The starting design was a nanobody that sat against a DUF1877 domain-containing protein from Moraxella, with CDR3 on a hydrophobic patch and CDR1 and CDR2 on neighbouring surfaces. All structures, and whether each change raised or lowered binding, were computed and never checked by experiment.

Target sequence: MGMYASYYAIDDSQAKEYKALLSNNDDDSVEEFFENLEELDDNIDDEDFANLDKLWDGLHFLLTGFASYDDEDEVKTPEQIALYQGFFGTDALSDEGVYLLDADNVANVVNALNKVDIDKLIKQADFTKFEEADIYPSIWDDEDECDEIGEELAEYFEKFKRFYQNVLKNNRSVLIVIC

Starting nanobody sequence: EVQLQASGGGLVQAGGSLRLSCAASGRTSRVFQMAWFRQAPGKEREFVTAILLYNGHTSYTDSVKGRFTISRDNAKNTVYLEMNSLKPEDTAVYYCATRRGFSPGIRKKPEDYKYWGQGTQVTVSS

Predicted structure:
Amino acid sequence: MGMYASYYAIDDSQAKEYKALLSNNDDDSVEEFFENLEELDDNIDDEDFANLDKLWDGLHFLLTGFASYDDEDEVKTPEQIALYQGFFGTDALSDEGVYLLDADNVANVVNALNKVDIDKLIKQADFTKFEEADIYPSIWDDEDECDEIGEELAEYFEKFKRFYQNVLKNNRSVLIVIC
Amino acid sequence: EVQLQASGGGLVQAGGSLRLSCAASGRTSRVFQMAWFRQAPGKEREFVTAILLYNGHTSYTDSVKGRFTISRDNAKNTVYLEMNSLKPEDTAVYYCATRRGFSPGIRKKPEDYKYWGQGTQVTVSS
Repeated sequence: MGMYASYYAIDDSQAKEYKALLSNNDDDSVEEFFENLEELDDNIDDEDFANLDKLWDGLHFLLTGFASYDDEDEVKTPEQIALYQGFFGTDALSDEGVYLLDADNVANVVNALNKVDIDKLIKQADFTKFEEADIYPSIWDDEDECDEIGEELAEYFEKFKRFYQNVLKNNRSVLIVIC
Repeated sequence: EVQLQASGGGLVQAGGSLRLSCAASGRTSRVFQMAWFRQAPGKEREFVTAILLYNGHTSYTDSVKGRFTISRDNAKNTVYLEMNSLKPEDTAVYYCATRRGFSPGIRKKPEDYKYWGQGTQVTVSS
């Protein structure tokens, strides 16, 4: 079972089109969306796209300290909320794992990402806590792979941060697809 | 286009145990969360428990914690509900439910679920 997270910089007209297409949440509209997404994938510039592969859940947990499925009872800081929104958006467009982060919220995500010292977080990370928290995928209990996993997380973090900096620079929204 | 088949209900005395199962078929490739709800006579459906199929994480309503255990067999597209130390208050029709697609939180409202099994009666006598 593979779950991948993809992030697309889109403009306001694209965001309105996707919202309208998916508003009925029916099978035909969702199928049309994923067909349109194939064309977007084929044509999008590298700087307007980020793929976190299967490491989206681990990277989120590393940066925020809470799981994506976290219970609602714990109070989150503004930075934790902004980071969460960077991974999962502010609007669910579909039950099929399609989300949107509006351009108005991008600055908060970039500010939170810029405060992160990724090398320090990885050096201090205790991957047994990732395993205890059921963080996807179940790779966190292999002591022999810890250094390689840490390097991959750092690489994906830098790609994610650079993607969001570009989104902010161009005043765009983010389409988020986790499937 | 996901079909759910629930089974395993029955009549049991208080303190007893039952095991429910819910098998999914059809377009199951993006089924990432399965839940059990129950409905007692004259009441609304209420959340009992859920499991995230991609990582195995579980959530339980407070009244069943420590007594009920949800588990999965991904190879069979089936989840199980082991119900121990049953009480008369557990008497209800139990429904399994699912949705397709990722959700960052465990969904606990019936309207968050698109596909439903036909329910199985659990009756706990005193």

Residues were numbered sequentially along each chain, not by an antibody scheme. In CDR3, binder Phe102 lay against target Met3, Trp56, Phe88, Tyr99 and Ile178, while binder Pro104 rested on target Tyr84, Phe88 and Tyr99. In CDR2, Leu52, Tyr54, Asn55 and His57 together covered target Met3, Tyr69, Asp134 and Tyr136. Along an acidic edge of the site, binder Arg99, Arg100 and Lys114 formed salt bridges with target Asp95, Glu96 and Asp27, respectively.

## Mutant 1

Phe32Gln, Ser103Asn and Gly105Ala gave a poorer predicted binder than the starting design and were dropped. Binder Phe32 had rested on target Met1 and Met3, whereas Ser103 and Gly105 in CDR3 had only grazed the surface. The mutant could not be placed reliably, so its contacts were unknown. A polar glutamine may have suited the methionines less well, but its effect was not isolated.

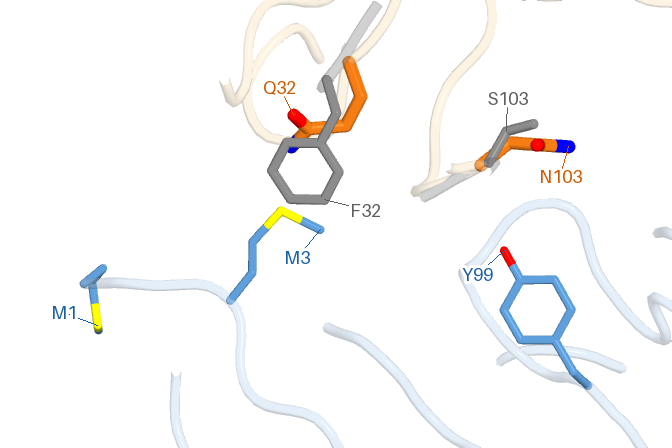
Phe32Gln and Ser103Asn near target Met1, Met3 and Tyr99, with old side chains gray, new ones orange and target residues blue. In every panel, a dashed line is a polar contact in that particular model; a bond that most other predictions lack is treated as absent in the text.

## Mutant 2

With Val31Leu, His57Arg, Arg100His and Pro104Tyr, computed binding fell far below that of the starting design, which was retained. No dependable pose emerged. The mutations put at risk the hydrogen bond from binder His57 to target Asp134 and the salt bridge from binder Arg100 to target Glu96. Tyrosine was also plausibly too large for the aromatic site that held the proline.

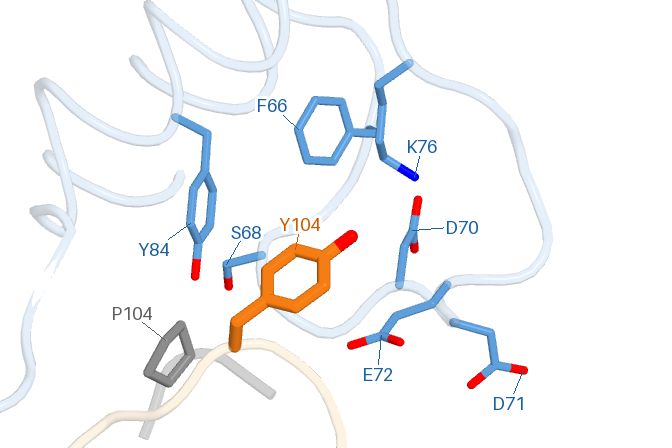
Pro104Tyr with target Phe66, Ser68, Glu72 and Tyr84.

## Mutant 3

Arg30Tyr and Phe32Val, both in CDR1, left predicted binding about level, and the starting design stayed in place. Binder Arg30 had leaned on target Cys179, whereas the tyrosine only brushed target Glu96. The valine kept contact with target Met3 but not Met1, suggesting that a smaller hydrophobic side chain could serve there.

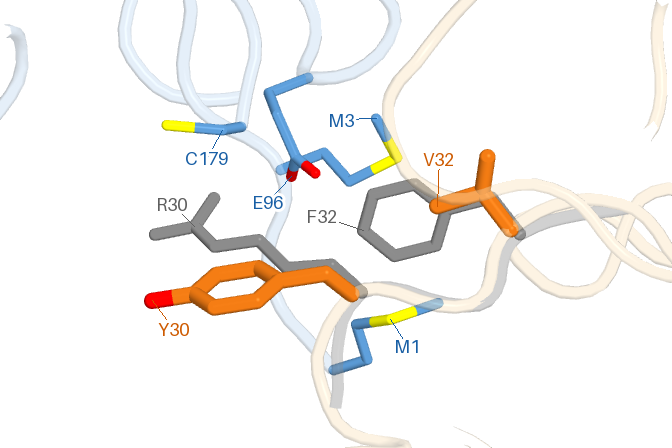
Arg30Tyr and Phe32Val beside target Met1, Met3, Glu96 and Cys179.

## Mutant 4

The pair Phe32Leu and Phe102Arg came out far behind the starting design in the prediction and was discarded. The mutant had no trustworthy pose. Leucine preserved the hydrophobic character of binder position 32, so the likelier cause was arginine, which brought a charge to the spot where phenylalanine had nestled among target Met3, Trp56, Phe88 and Ile178.

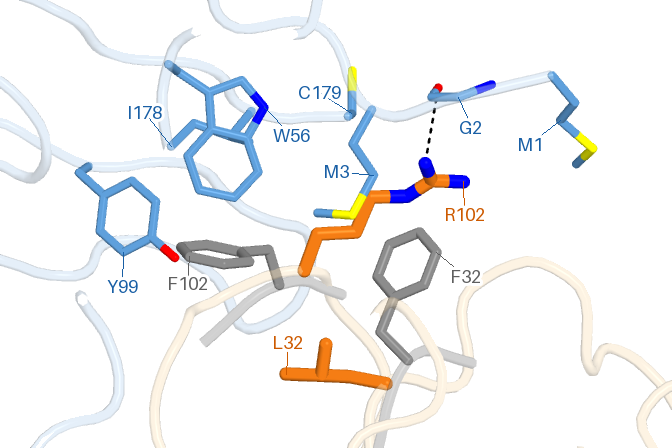
Phe102Arg and Phe32Leu with target Met1, Met3, Trp56, Tyr99 and Ile178.

## Mutant 5

Thr58Ala, Ile106Phe and Lys114His made a better predicted binder, which became the best design so far. In CDR3, Ile106 had scarcely reached target Tyr69, but phenylalanine lay against it, a favourable pairing of aromatic rings. Binder His114 gave up the lysine's salt bridge with target Asp27 and instead pressed against target Asp95, hydrogen bonding to it. Position 58 in CDR2 made no lasting contact before or after, so the gain probably came from CDR3.

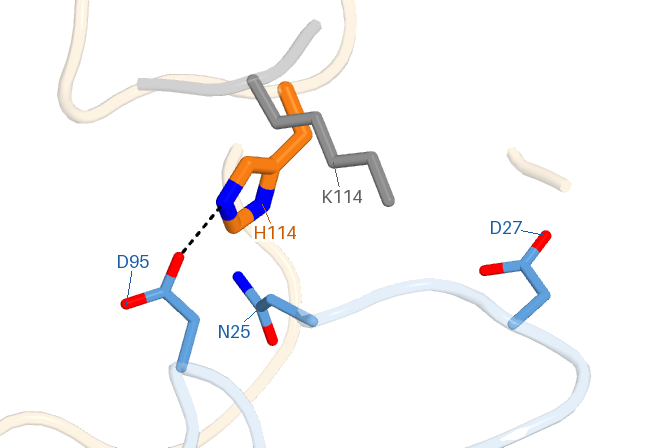
Lys114His near target Asn25, Asp27 and Asp95.

## Mutant 6

Adding Ser29Phe, Gln33Arg, Ser59Glu and Arg99Ile raised computed binding above mutant 5, and all were carried forward. Their own contacts did not explain this. Binder Ile99 lost the salt bridge with target Asp95, binder Arg33 had no stable partner, and binder Phe29 and Glu59 only skimmed the target.

Elsewhere, binder Arg30 moved from target Glu96 to the backbone of target Gly2. The backbone hydrogen bond from binder Pro104 to target Tyr69 gave way to bonds from binder Gly105 and Phe106 to target Ser68 and Tyr69, so the benefit may have been indirect.

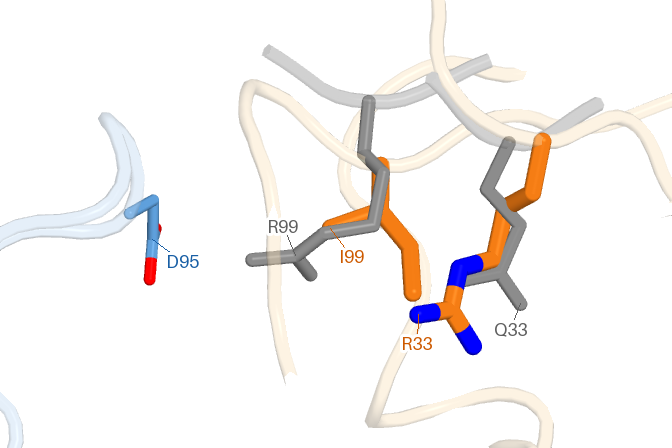
Arg99Ile and Gln33Arg with target Asp95.

## Mutant 7

Arg27Lys, Leu52Tyr and Gly101Asn were expected to hurt greatly relative to mutant 6 and were not kept. Binder Lys27 retained the salt bridge with target Asp27 but not with Glu96, while binder Tyr52 still met target Tyr69. In CDR3, Asn101 leaned on target Ala92 and lost the glycine's backbone hydrogen bond to target Asp95. A looser hold on the acidic edge was a plausible cause.

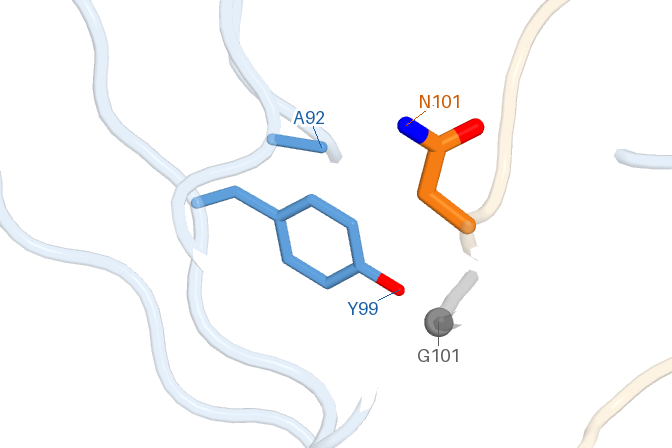
Gly101Asn near target Ala92 and Tyr99, with the old binder laid onto the new pose.

## Mutant 8

Arg100Asn with Asp112Glu came out ahead of mutant 6 in the prediction and became the best design so far. Binder Arg100 had formed salt bridges with target Asp27 and Glu96; the shorter, neutral asparagine sat against target Asp95 and hydrogen bonded to Glu96. Binder Arg30 regained its salt bridge with target Glu96, perhaps because a competing arginine was gone. Binder position 112 made no persistent contact in either form, which pointed to position 100 without isolating it.

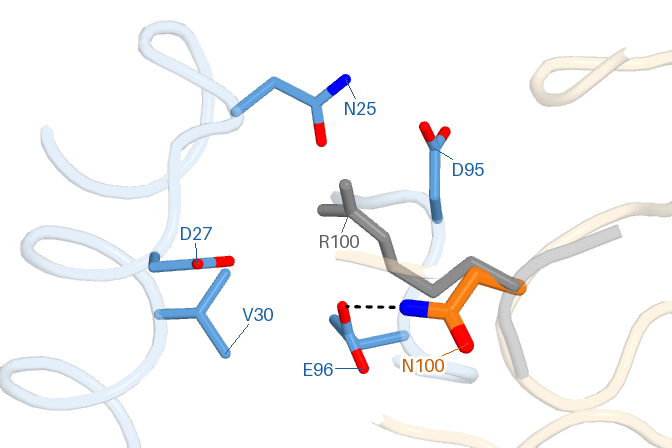
Arg100Asn among target Asp27, Val30, Asp95 and Glu96.

## Mutant 9

Phe32Tyr, Ser103Asn and Pro104Ala produced a much poorer predicted binder than mutant 8 and were set aside. Binder Tyr32 still rested on target Met3. In CDR3, however, Asn103 lost the serine's hydrogen bond to target Tyr99, and alanine reached target Tyr84 and Phe88 but no longer Tyr99. These losses may have outweighed the contact that binder Phe102 gained with the same tyrosine.

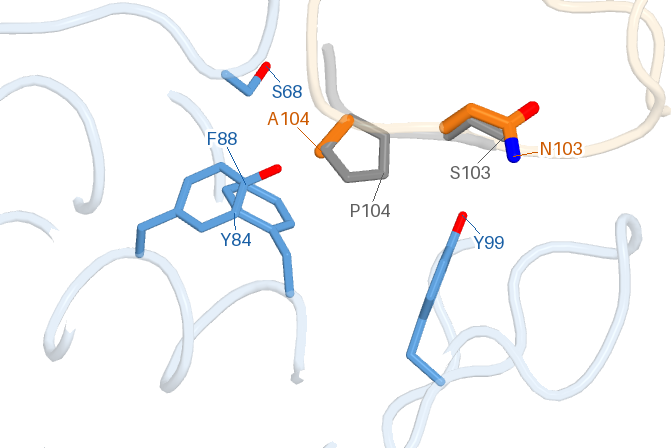
Pro104Ala and Ser103Asn with target Ser68, Tyr84, Phe88 and Tyr99.

## Mutant 10

After Leu52Phe, Phe102Leu and Pro104Ile, computed binding went down sharply, and mutant 8 was retained. No convincing complex was obtained. All the new side chains were hydrophobic, so that property alone seemed insufficient. The patch around target Trp56, Tyr84 and Phe88 may have required the flat ring of binder Phe102 and the compact, rigid shape of binder Pro104.

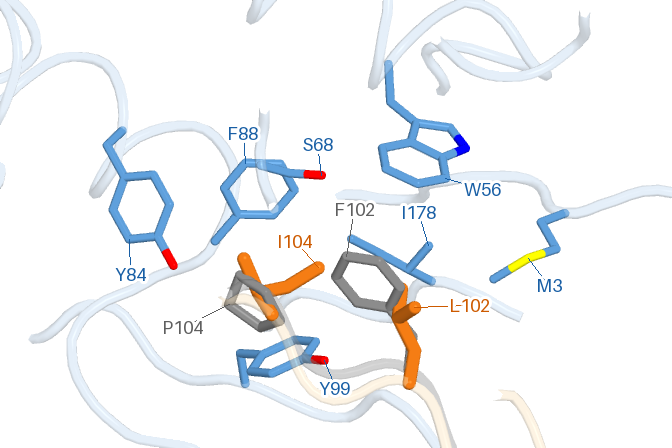
Phe102Leu and Pro104Ile among target Met3, Trp56, Tyr84, Phe88 and Tyr99.

## Mutant 11

Arg27Ile, Asn100His, Ser103Trp and Pro104Tyr finished far behind mutant 8 in the prediction and were dropped. Binder Ile27 lost the salt bridge with target Asp27, and binder His100 hydrogen bonded to target Asp95 instead of Glu96. The tryptophan lay on target Ala92 without the serine's bond to target Tyr99, while the new tyrosine met target Phe66, Glu72 and Tyr84. The nanobody shifted as a whole, suggesting that the original site could not accommodate such bulk.

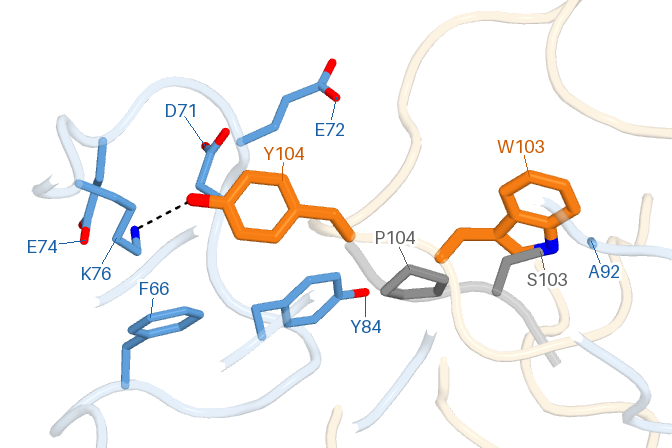
Pro104Tyr and Ser103Trp near target Phe66, Glu72, Tyr84 and Ala92, with the old binder laid onto the new pose.

## Mutant 12

Gly101Pro, Pro104Asp and Phe106Leu were expected to hurt severely, leaving mutant 8 as the best design so far. The mutant's placement was uncertain, so any cause was inferred. Proline would have restricted a flexible point in CDR3, aspartate would have brought charge to the aromatic patch, and leucine lacked the ring that had lain on target Tyr69.

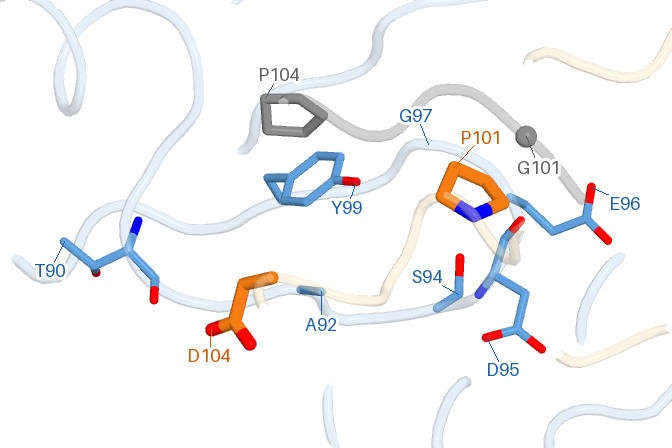
Pro104Asp and Gly101Pro near target Ala92, Asp95, Glu96 and Tyr99, with the mutant laid onto the earlier pose.

## Mutant 13

Arg30Phe and His114Ala lowered computed binding relative to mutant 8 and were not adopted. Binder Phe30 made contact with target Phe34, Glu96 and Cys179, but could not reproduce the arginine's salt bridge or hydrogen bond to Glu96. Binder Ala114 hardly reached target Asp95, to which histidine had hydrogen bonded. Added nonpolar contact apparently failed to repay these polar losses.

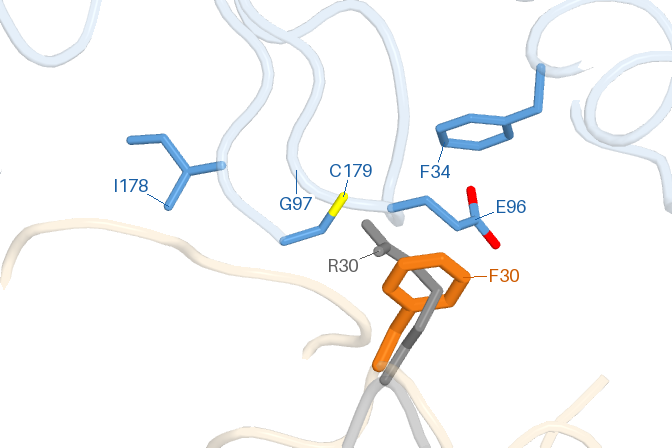
Arg30Phe beside target Phe34, Glu96 and Cys179.

## Mutant 14

The mutant carrying Arg33Ile, Tyr54Phe, His57Arg and Asn100Arg was a far poorer predicted binder than mutant 8 and was discarded. It gave no reliable pose. Binder Tyr54 had lain against target Met3 and Tyr136, and binder His57 against target Tyr69 and Asp134. Earlier designs had accommodated Arg100, so disruption of CDR2 was a reasonable but unproven explanation.

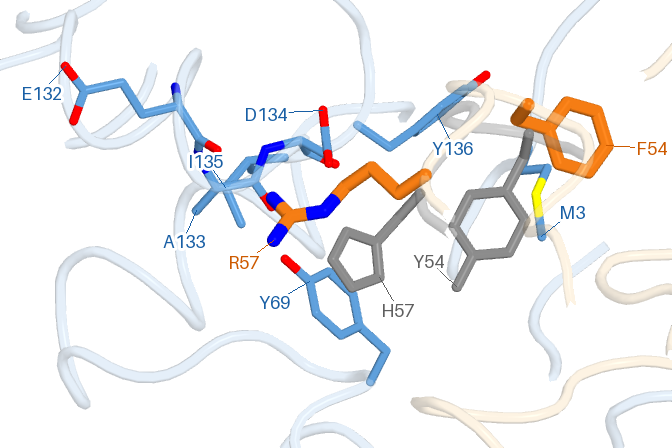
Tyr54Phe and His57Arg near target Met3, Tyr69, Asp134 and Tyr136, with the mutant laid onto the earlier pose.

## Mutant 15

With Asn100Asp, Ser103Asn, Gly105Thr and Phe106Asn, computed binding dropped steeply, and mutant 8 stood. The new contacts could not be established. Aspartate at binder position 100 would probably have been repelled by target Asp95 and Glu96. The other mutations altered residues that had hydrogen bonded to target Tyr99, Ser68 and Tyr69, and removed an aromatic ring.

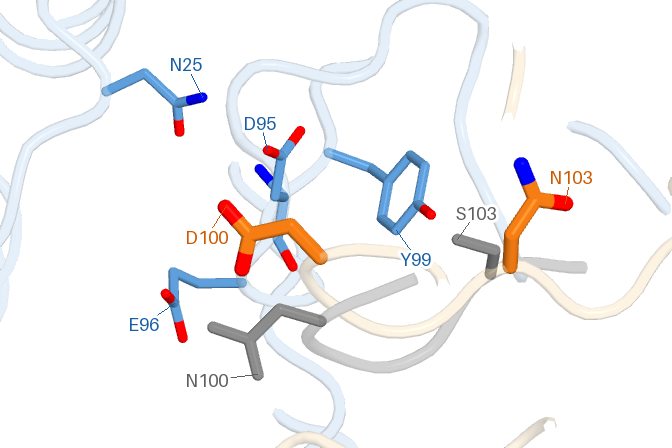
Asn100Asp and Ser103Asn near target Asp95, Glu96 and Tyr99, with the mutant laid onto the earlier pose.

## Mutant 16

Ser103Pro and Phe106Pro fell far behind mutant 8 in the prediction and were not kept. Binder Pro103 had no hydroxyl to bond with target Tyr99. Binder Pro106 touched target Glu72 but lost the phenylalanine's ring contact with target Tyr69 and its backbone hydrogen bonds to Tyr69 and Asp71. Proline lacks a backbone NH and restricts loop shape, either of which could have spoiled this pairing.

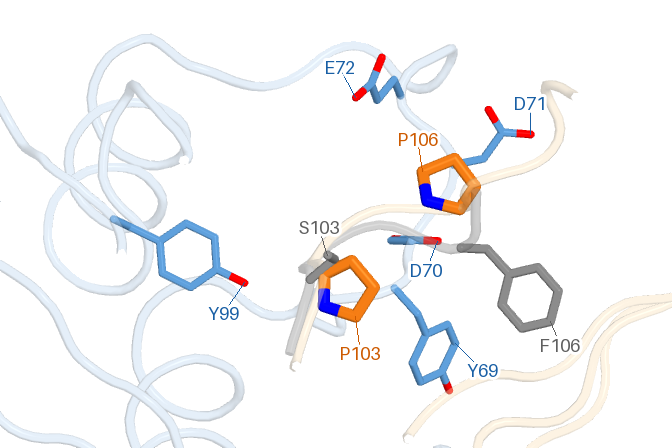
Phe106Pro and Ser103Pro with target Tyr69, Asp71, Glu72 and Tyr99.

## Mutant 17

Arg30Tyr, Asn55Lys and Gly105Leu were expected to hurt badly compared with mutant 8 and were dropped. The model found no settled pose. Binder Arg30, Asn55 and Gly105 had hydrogen bonded to the backbones of target Glu96, Asp134 and Ser68, respectively. Every mutant that replaced Gly105 lacked a reliable pose, suggesting little room for a side chain, although other mutations were always present.

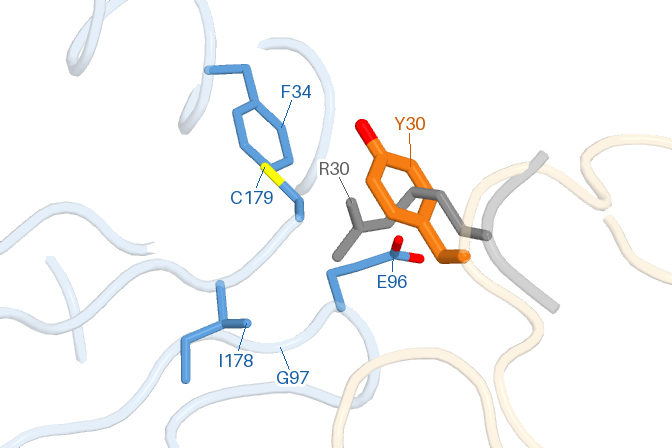
Arg30Tyr near target Phe34, Glu96 and Cys179, with the mutant laid onto the earlier pose.

## Final design and target preferences

Mutant 8 was the best design overall, a far better predicted binder than the start, with a confidently modelled interface. It carried Ser29Phe, Gln33Arg, Thr58Ala, Ser59Glu, Arg99Ile, Arg100Asn, Ile106Phe, Asp112Glu and Lys114His.

Final nanobody sequence: EVQLQASGGGLVQAGGSLRLSCAASGRTFRVFRMAWFRQAPGKEREFVTAILLYNGHAEYTDSVKGRFTISRDNAKNTVYLEMNSLKPEDTAVYYCATINGFSPGFRKKPEEYHYWGQGTQVTVSS

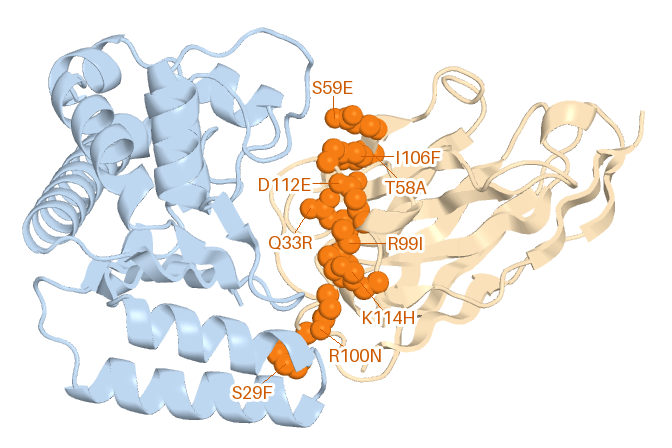
The final complex, with the target pale blue, the binder pale orange and side chains that differ from the start as orange spheres.

Because mutations were always combined, preferences at single positions remained inferences. The predictions favoured a CDR3 with Phe102 and Pro104 on the hydrophobic patch, a small hydrogen-bonding Ser103 beside target Tyr99, and Gly105 and an aromatic Phe106 along target Ser68 and Tyr69. They also favoured keeping the nonpolar contacts of Leu52 and Tyr54 in CDR2, with binder Asn55 and His57 hydrogen bonding to target Asp134.

At the acidic edge, the predictions favoured a mixture of charge and hydrogen bonding: binder Arg27 and Arg30 paired with target Asp27 and Glu96, and the shorter, polar binder Asn100 and His114 against target Asp95. They argued against charge or altered shape at binder positions 102 and 104, bulk at 101, 103 or 105, new prolines in CDR3, and an acidic side chain facing target Asp95 and Glu96.